The target is the YkuS family protein from Brevibacillus.

Target sequence: MARVAVEQSLTPISQMLRDNGYEVVQLGNWQQEVDAVVITGQDDNMMGMANIATGAPVINAEGMTAQEVFHAVNQRLSQTEHH

Starting minibinder sequence: SRIMRQIQELRKMISKRDRKVDRYLEKILRKIERRRRKNGGRYSEKDMRKLRLLRFILQQLKKRDDAQ

This is the structural model for those sequences.
């Protein structure tokens, strides 16, 4: 089961991800590796730091619906699986 | 403030090979301090959220560096 860290304020996104089989953890409280990170309202510098710290793709949810974020997460995690 | 001091302590603990992280952190903190000065010395709720996220990120980087 893929694990996604989501910023606490992004409740509709967290629910969409859970409804579709992802384990969602709060950004800032996780102790385990995550497969993706979703945050919002952060510039490239914060995004870069989050990527470096987690080793996982980081999605900026600003301007995106929960469905769009879900598809972006799926796309990023599918790209790590190659034939 | 206490969170800023914690961040600066963690910043000192990050390996010198993390220069890219240090540059990112400097840019973000500079903007936050500028806003604090304009806001009567207080951090906004948005900026406090950024500071808590920065502290967490630095803690994770330190843990990863220590595990190497």
């Amino acid at each position: 089961m893929a694990r996604v860290a989501v910023e606490q304020s992004l409740t509709p996104i967290s629910q969409m991800l859970r409804d579709n089989g992802y384990e969602v953890v709060q950004l800032g409280n996780w102790q385990q590796e995550v497969d993706a990170v979703v945050i919002t309202g952060q510039d490239d510098n914060m995004m870069g730091m989050a990527n470096i710290a987690t080793g996982a793709p980081v999605i900026n949810a600003e301007g995106m619906t929960a469905q769009e974020v879900f598809h972006a997460v799926n796309q990023r995690l599918s790209q790590t699986e190659h034939h | 403030s206490r969170i800023m001091r914690q961040i600066q302590e963690l910043r000192k603990m990050i390996s010198k090979r993390d220069r890219k992280v240090d540059r990112y952190l400097e840019k973000i903190l500079r903007k936050i301090e500028r806003r604090r000065r304009k806001n009567g010395g207080r951090y906004s709720e948005k900026d406090m959220r950024k500071l808590r996220l920065l502290r967490f990120i630095l803690q994770q980087l330190k843990k990863r560096d220590d595990a190497q």

All structures and binding outcomes described here are computed predictions, not measurements.

## Positions 50 and 64

What does p.Lys50Leu + p.Arg64Tyr, in the binder's third helix, do to the starting design?

The mutant ranks worse, so the start remains the parent sequence, on which further changes are made. Binder Lys50 gives up a hydrogen-bonding side chain that meets target Gln42, and Arg64 one that meets the backbone of target Ile52 and Ala53. The mutant cannot be placed reliably on the target, so its contacts are unknown.

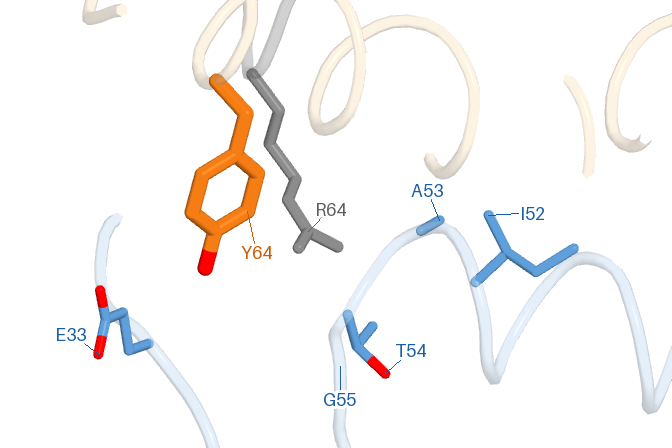
The p.Arg64Tyr change, with the old side chain gray, the new one orange, and target residues including Ile52 and Ala53 blue. Here and below, any dashes link polar atoms that lie close in one sampled model; only those that persist from model to model count as bonds in the text.

## Position 49

Does p.Arg49Lys make a difference?

The rank is about the same, and the parent sequence stays. Either positive side chain forms a salt bridge with target Glu7, which may explain the tolerance.

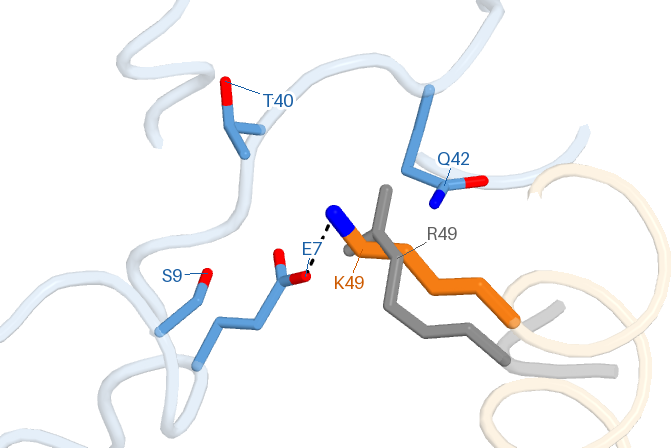
The p.Arg49Lys change with target Glu7, Thr40 and Gln42.

## Positions 49 and 50

What if p.Arg49Gln + p.Lys50Gln removes both charges?

This mutant ranks level with the parent sequence and is not kept. Binder Gln49 loses the salt bridge to target Glu7, while Gln50 still hydrogen-bonds to target Gln42. Neither charge appears essential.

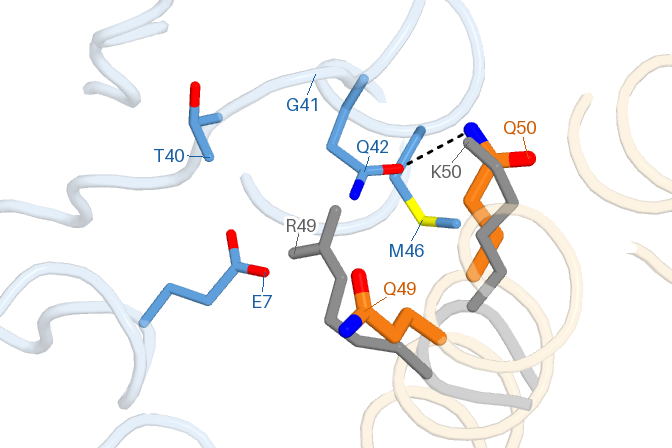
The p.Arg49Gln + p.Lys50Gln changes with target Glu7, Gln42 and Met46.

## Positions 24 and 55

How does p.Tyr24Glu + p.Arg55Leu fare?

It ranks far better and becomes the parent sequence. In the binder's second helix, Tyr24 lies against target Asn45, Gly48 and Met49, whereas Glu24 only grazes that patch. In the third helix, Leu55 rests on target Gly28, where Arg55 has no lasting contact, and binder Phe56 now reaches target Ala5 and Val37. Better nonpolar packing may be responsible, but neither change is tested alone.

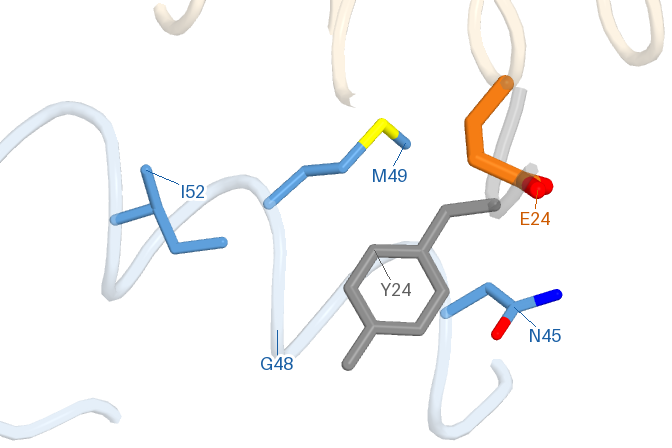
The p.Tyr24Glu change with target Asn45, Gly48 and Met49.

## Positions 52 and 59

What comes of adding two acids with p.Arg52Glu + p.Gln59Glu?

The result ranks worse and is dropped. Binder Arg52 brushes target Gln8 and Gly28, and Gln59 leans on target Gln31, but neither glutamate holds a contact. Binder Leu55 and Lys63 also lose contacts. The added negative charge may suit this surface poorly, given target Glu7 and Glu33.

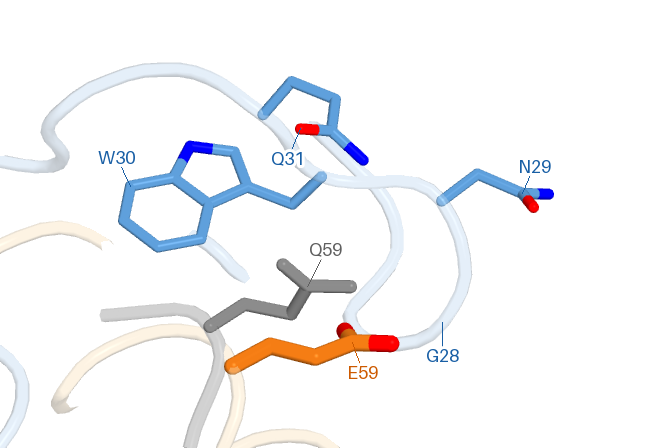
The p.Gln59Glu change with target Gly28, Asn29 and Gln31.

## Position 21

What is the effect of p.Val21Ile in the second helix?

The mutant ranks better and is carried forward. Binder Val21 touches target Met49, while Ile21 touches target Ile52. The larger side chain may fill this hydrophobic patch more snugly, although valine also reaches Ile52 in other designs.

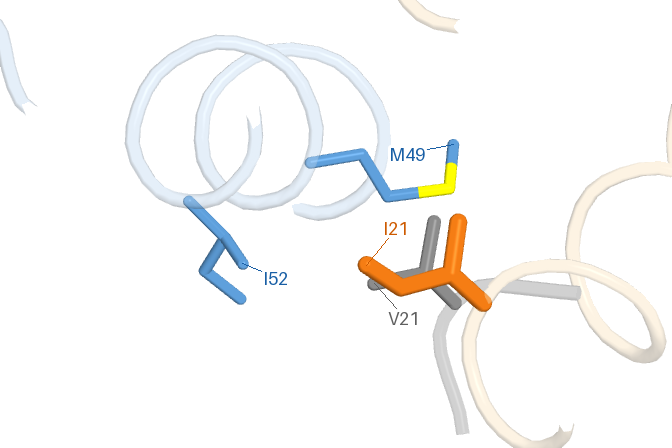
The p.Val21Ile change with target Met49 and Ile52.

## Positions 55 and 63

Where does p.Leu55Ala + p.Lys63Glu land?

It ranks worse, leaving the parent sequence in place. Binder Ala55 scarcely reaches target Gly28, which leucine covers. Binder Lys63 lies along target Gln31, Gln32 and Glu33, but Glu63 keeps only Gln31. Lost packing and repulsion from Glu33 could both contribute.

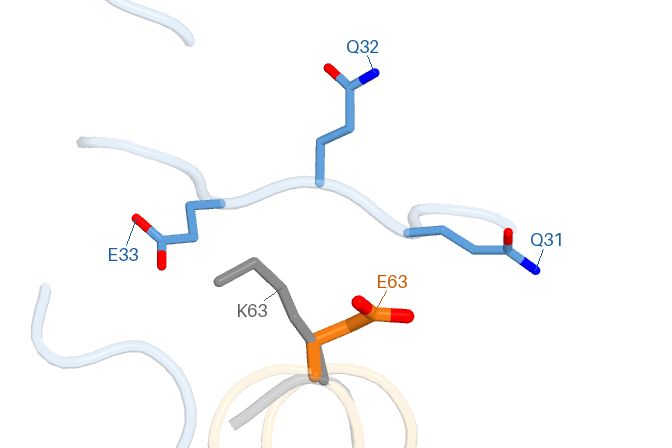
The p.Lys63Glu change with target Gln31, Gln32 and Glu33.

## Positions 24 and 50

How does p.Glu24Asn + p.Lys50Leu compare?

This pair ranks far worse and is set aside. Binder Glu24 hydrogen-bonds to target Asn45 in the parent sequence, whereas the shorter, neutral Asn24 sits against target Met49. Binder Leu50 touches target Met46, as lysine does. Binder Gln59 also loses its hold on target Asn29 and Gln31, so the cost may be spread across the interface.

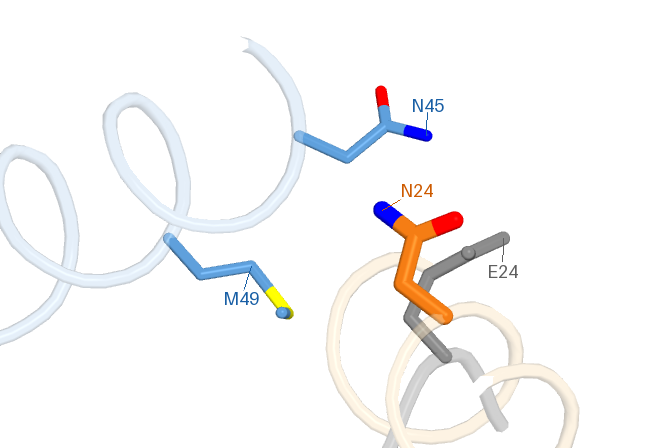
The p.Glu24Asn change with target Asn45 and Met49.

## Positions 24 and 57

And what about p.Glu24Asn + p.Ile57Trp?

It too ranks far worse and is not kept. Here binder Asn24 hydrogen-bonds to the backbone of target Asn45. Binder Trp57 retains isoleucine's contacts with target Met49, Ala50 and Ala53 and adds Met46, but binder Leu53 leaves target Ile39 and Gln42, and Phe56 leaves target Ala5. The bulky ring may displace its neighbours, though its effect is not isolated.

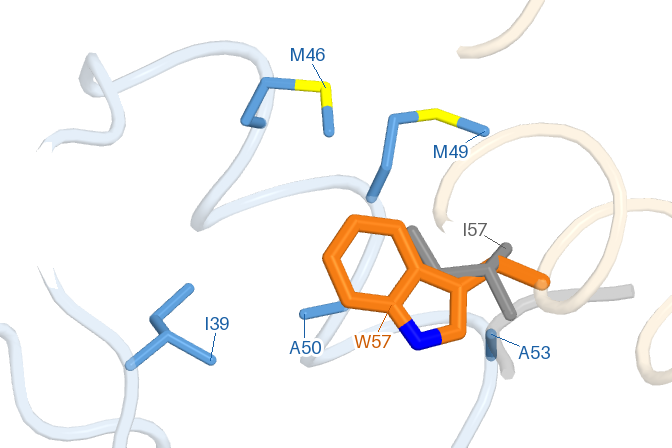
The p.Ile57Trp change with target Met46, Met49, Ala50 and Ala53.

## Position 59

What does p.Gln59Glu do by itself?

Alone, it ranks worse, so glutamine stays. Binder Gln59 hydrogen-bonds to target Asn29 and Gln31, while Glu59 merely rests against target Trp30. An amide can donate hydrogen bonds and a carboxylate cannot, which probably matters beside this target loop.

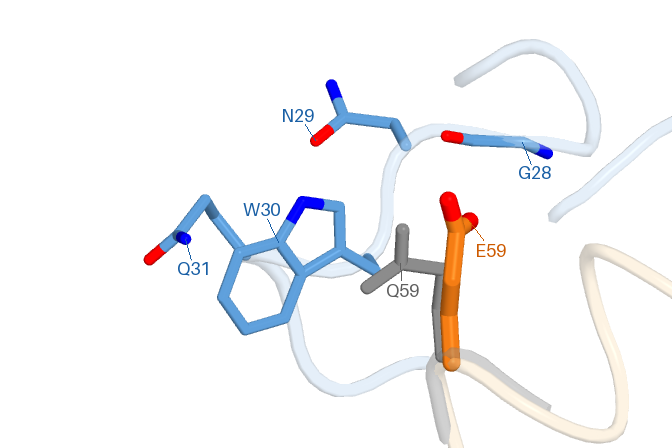
The p.Gln59Glu change with target Asn29, Trp30 and Gln31.

## Positions 56 and 64

How does the binder respond to p.Phe56Arg + p.Arg64Lys?

The mutant ranks far worse and is discarded. Binder Phe56 nestles among target Ala5, Leu27, Trp30, Val34, Val37 and Thr54, but Arg56 touches only target Gly28. At binder position 64, the hydrogen bond shifts from the backbone of target Ile52 to that of Ala53. Vacating the largely hydrophobic pocket seems the likelier cause.

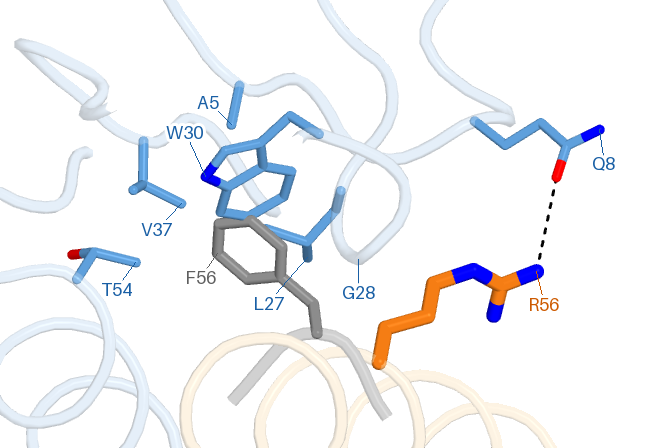
The p.Phe56Arg change with target Ala5, Leu27, Gly28, Trp30 and Val37.

## Positions 53 and 60

What happens with p.Leu53Gln + p.Gln60Tyr?

It ranks far worse, and the parent sequence stands. Binder Leu53 normally fits against target Ile39, Gln42 and Met46, and Gln60 hydrogen-bonds to the backbone of target Trp30 and Gln32. The changes could disturb both, but the modelled complex is too uncertain to tell.

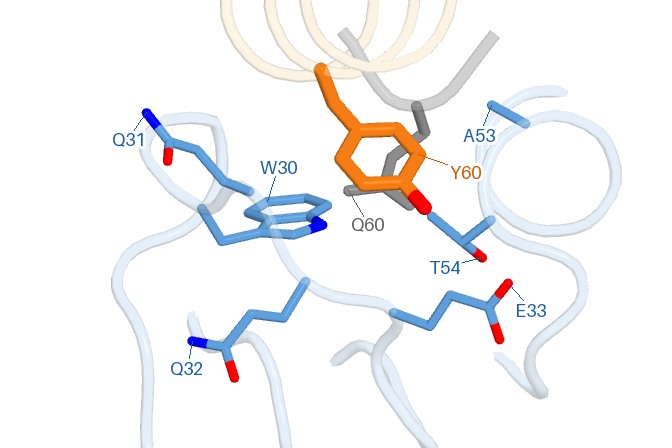
The p.Gln60Tyr change with target Trp30, Gln32, Ala53 and Thr54.

## Position 56

How does the single change p.Phe56Asp rank?

It ranks far worse, so phenylalanine is retained. Binder Asp56 contacts only target Leu27, and hydrogen bonds from binder Glu24 and Gln59 disappear. A small, charged side chain is presumably a poor match for this nonpolar pocket.

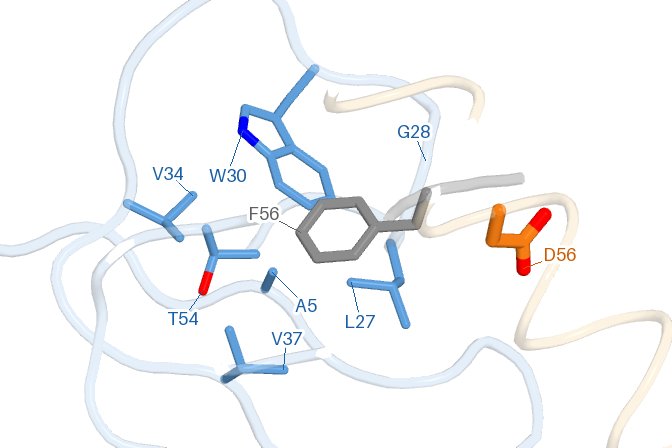
The p.Phe56Asp change with target Ala5, Leu27, Trp30 and Val37.

## Positions 54 and 63

What follows from p.Leu54Ala + p.Lys63Arg?

The mutant ranks better and takes over as the parent sequence. Binder Ala54 gives up most of leucine's contact with target Met46, while Arg63 keeps target Gln32 and Glu33 but not Gln31. Elsewhere, binder Glu24 gains target Met49, and Gln59 trades a hydrogen bond to target Asn29 for one to the Gly28 backbone. These mixed shifts do not clearly explain the gain.

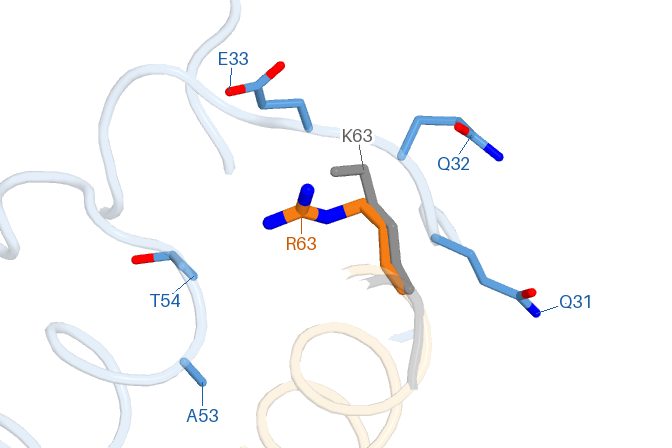
The p.Lys63Arg change with target Gln31, Gln32 and Glu33.

## Positions 21 and 57

Where does p.Ile21Val + p.Ile57Tyr stand?

This combination ranks far worse and is dropped. Binder Val21 touches target Met49 and Ile52, as Ile21 does here, but reverses a favourable change. Binder Tyr57 hydrogen-bonds to the backbone of target Met46, while Phe56 loses target Val37. As with tryptophan, a large ring may add contacts at its neighbours' expense.

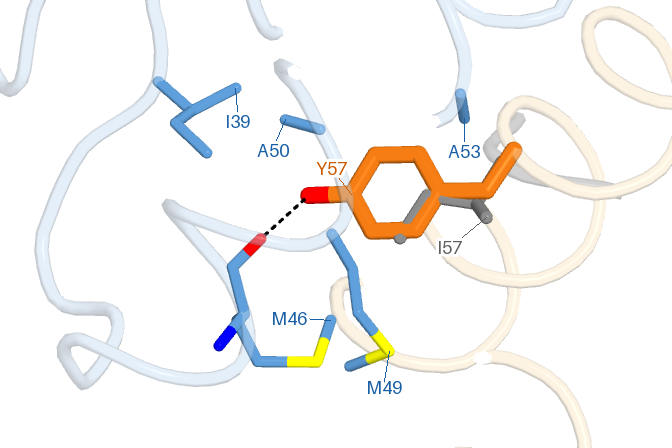
The p.Ile57Tyr change with target Met46, Met49, Ala50 and Ala53.

## Position 18

Does p.Asp18Trp, in a binder loop, make a difference?

The mutant ranks better and becomes the parent sequence. Binder Asp18 makes no stable contact, whereas Trp18 lies against target Ile52. It probably extends the hydrophobic patch that binder Ile21 already covers.

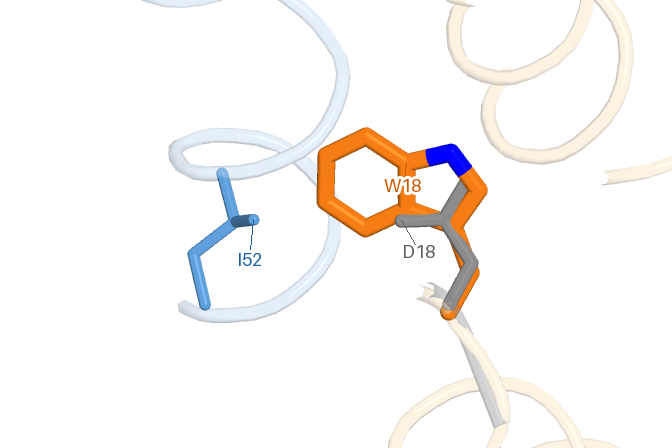
The p.Asp18Trp change with target Ile52.

## Position 53

What does p.Leu53Thr do in the third helix?

The rank is essentially unchanged, and leucine stays. Binder Thr53 loses target Ile39 but keeps Met46 and hydrogen-bonds to Gln42, perhaps an even trade. The salt bridge with target Glu7 passes from binder Arg49 to Arg52.

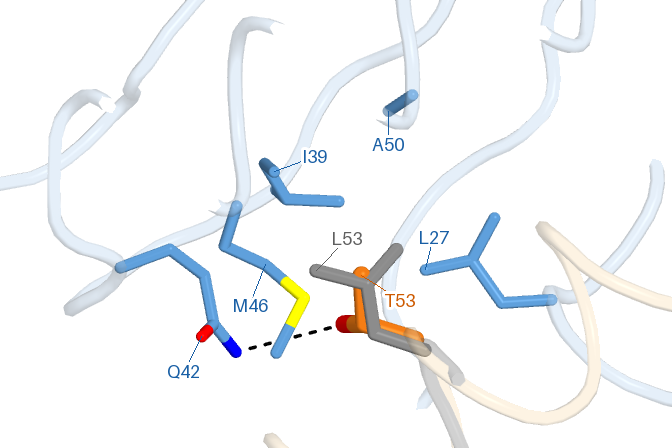
The p.Leu53Thr change with target Ile39, Gln42 and Met46.

## The resulting design

The best design ranks far better than the start, has a confidently predicted interface, and carries p.Asp18Trp + p.Val21Ile + p.Tyr24Glu + p.Leu54Ala + p.Arg55Leu + p.Lys63Arg.

Final sequence: SRIMRQIQELRKMISKRWRKIDRELEKILRKIERRRRKNGGRYSEKDMRKLRLALFILQQLKRRDDAQ

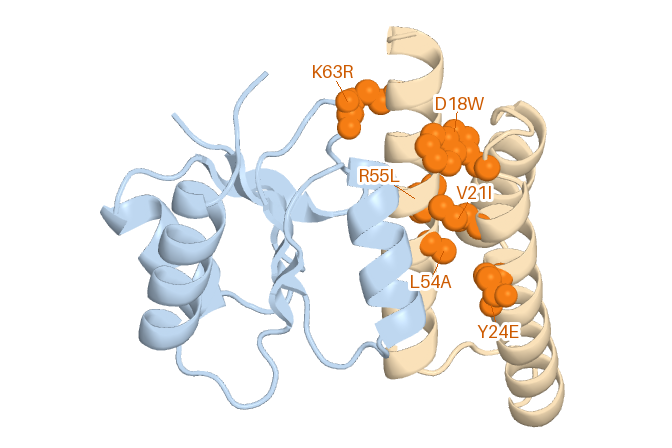
The final complex, with the target pale blue, the binder pale orange and side chains that differ from the start as orange spheres.

What does this target want from a binder?

The predictions favor a hydrophobic centre on the binder's third helix: Phe56 against target Ala5, Leu27 and Val37, and Ile57 against target Met49, Ala50 and Ala53. Position 53 accepts leucine or threonine. Binder Trp18 and Ile21 add nonpolar cover around target Ile52.

Around this centre, they favor hydrogen bonds from binder Gln59, Gln60, Arg63 and Arg64 to the target backbone, and from Glu24 to target Asn45. Binder Glu24 with Leu55, and Ala54 with Arg63, are supported only as pairs, while the charges at 49 and 50 appear dispensable.

The predictions disfavor a charged residue at binder position 56 and glutamate at 59. On evidence from paired changes only, they also argue against large aromatics at 57, asparagine at 24, leucine at 50 and glutamate at 63.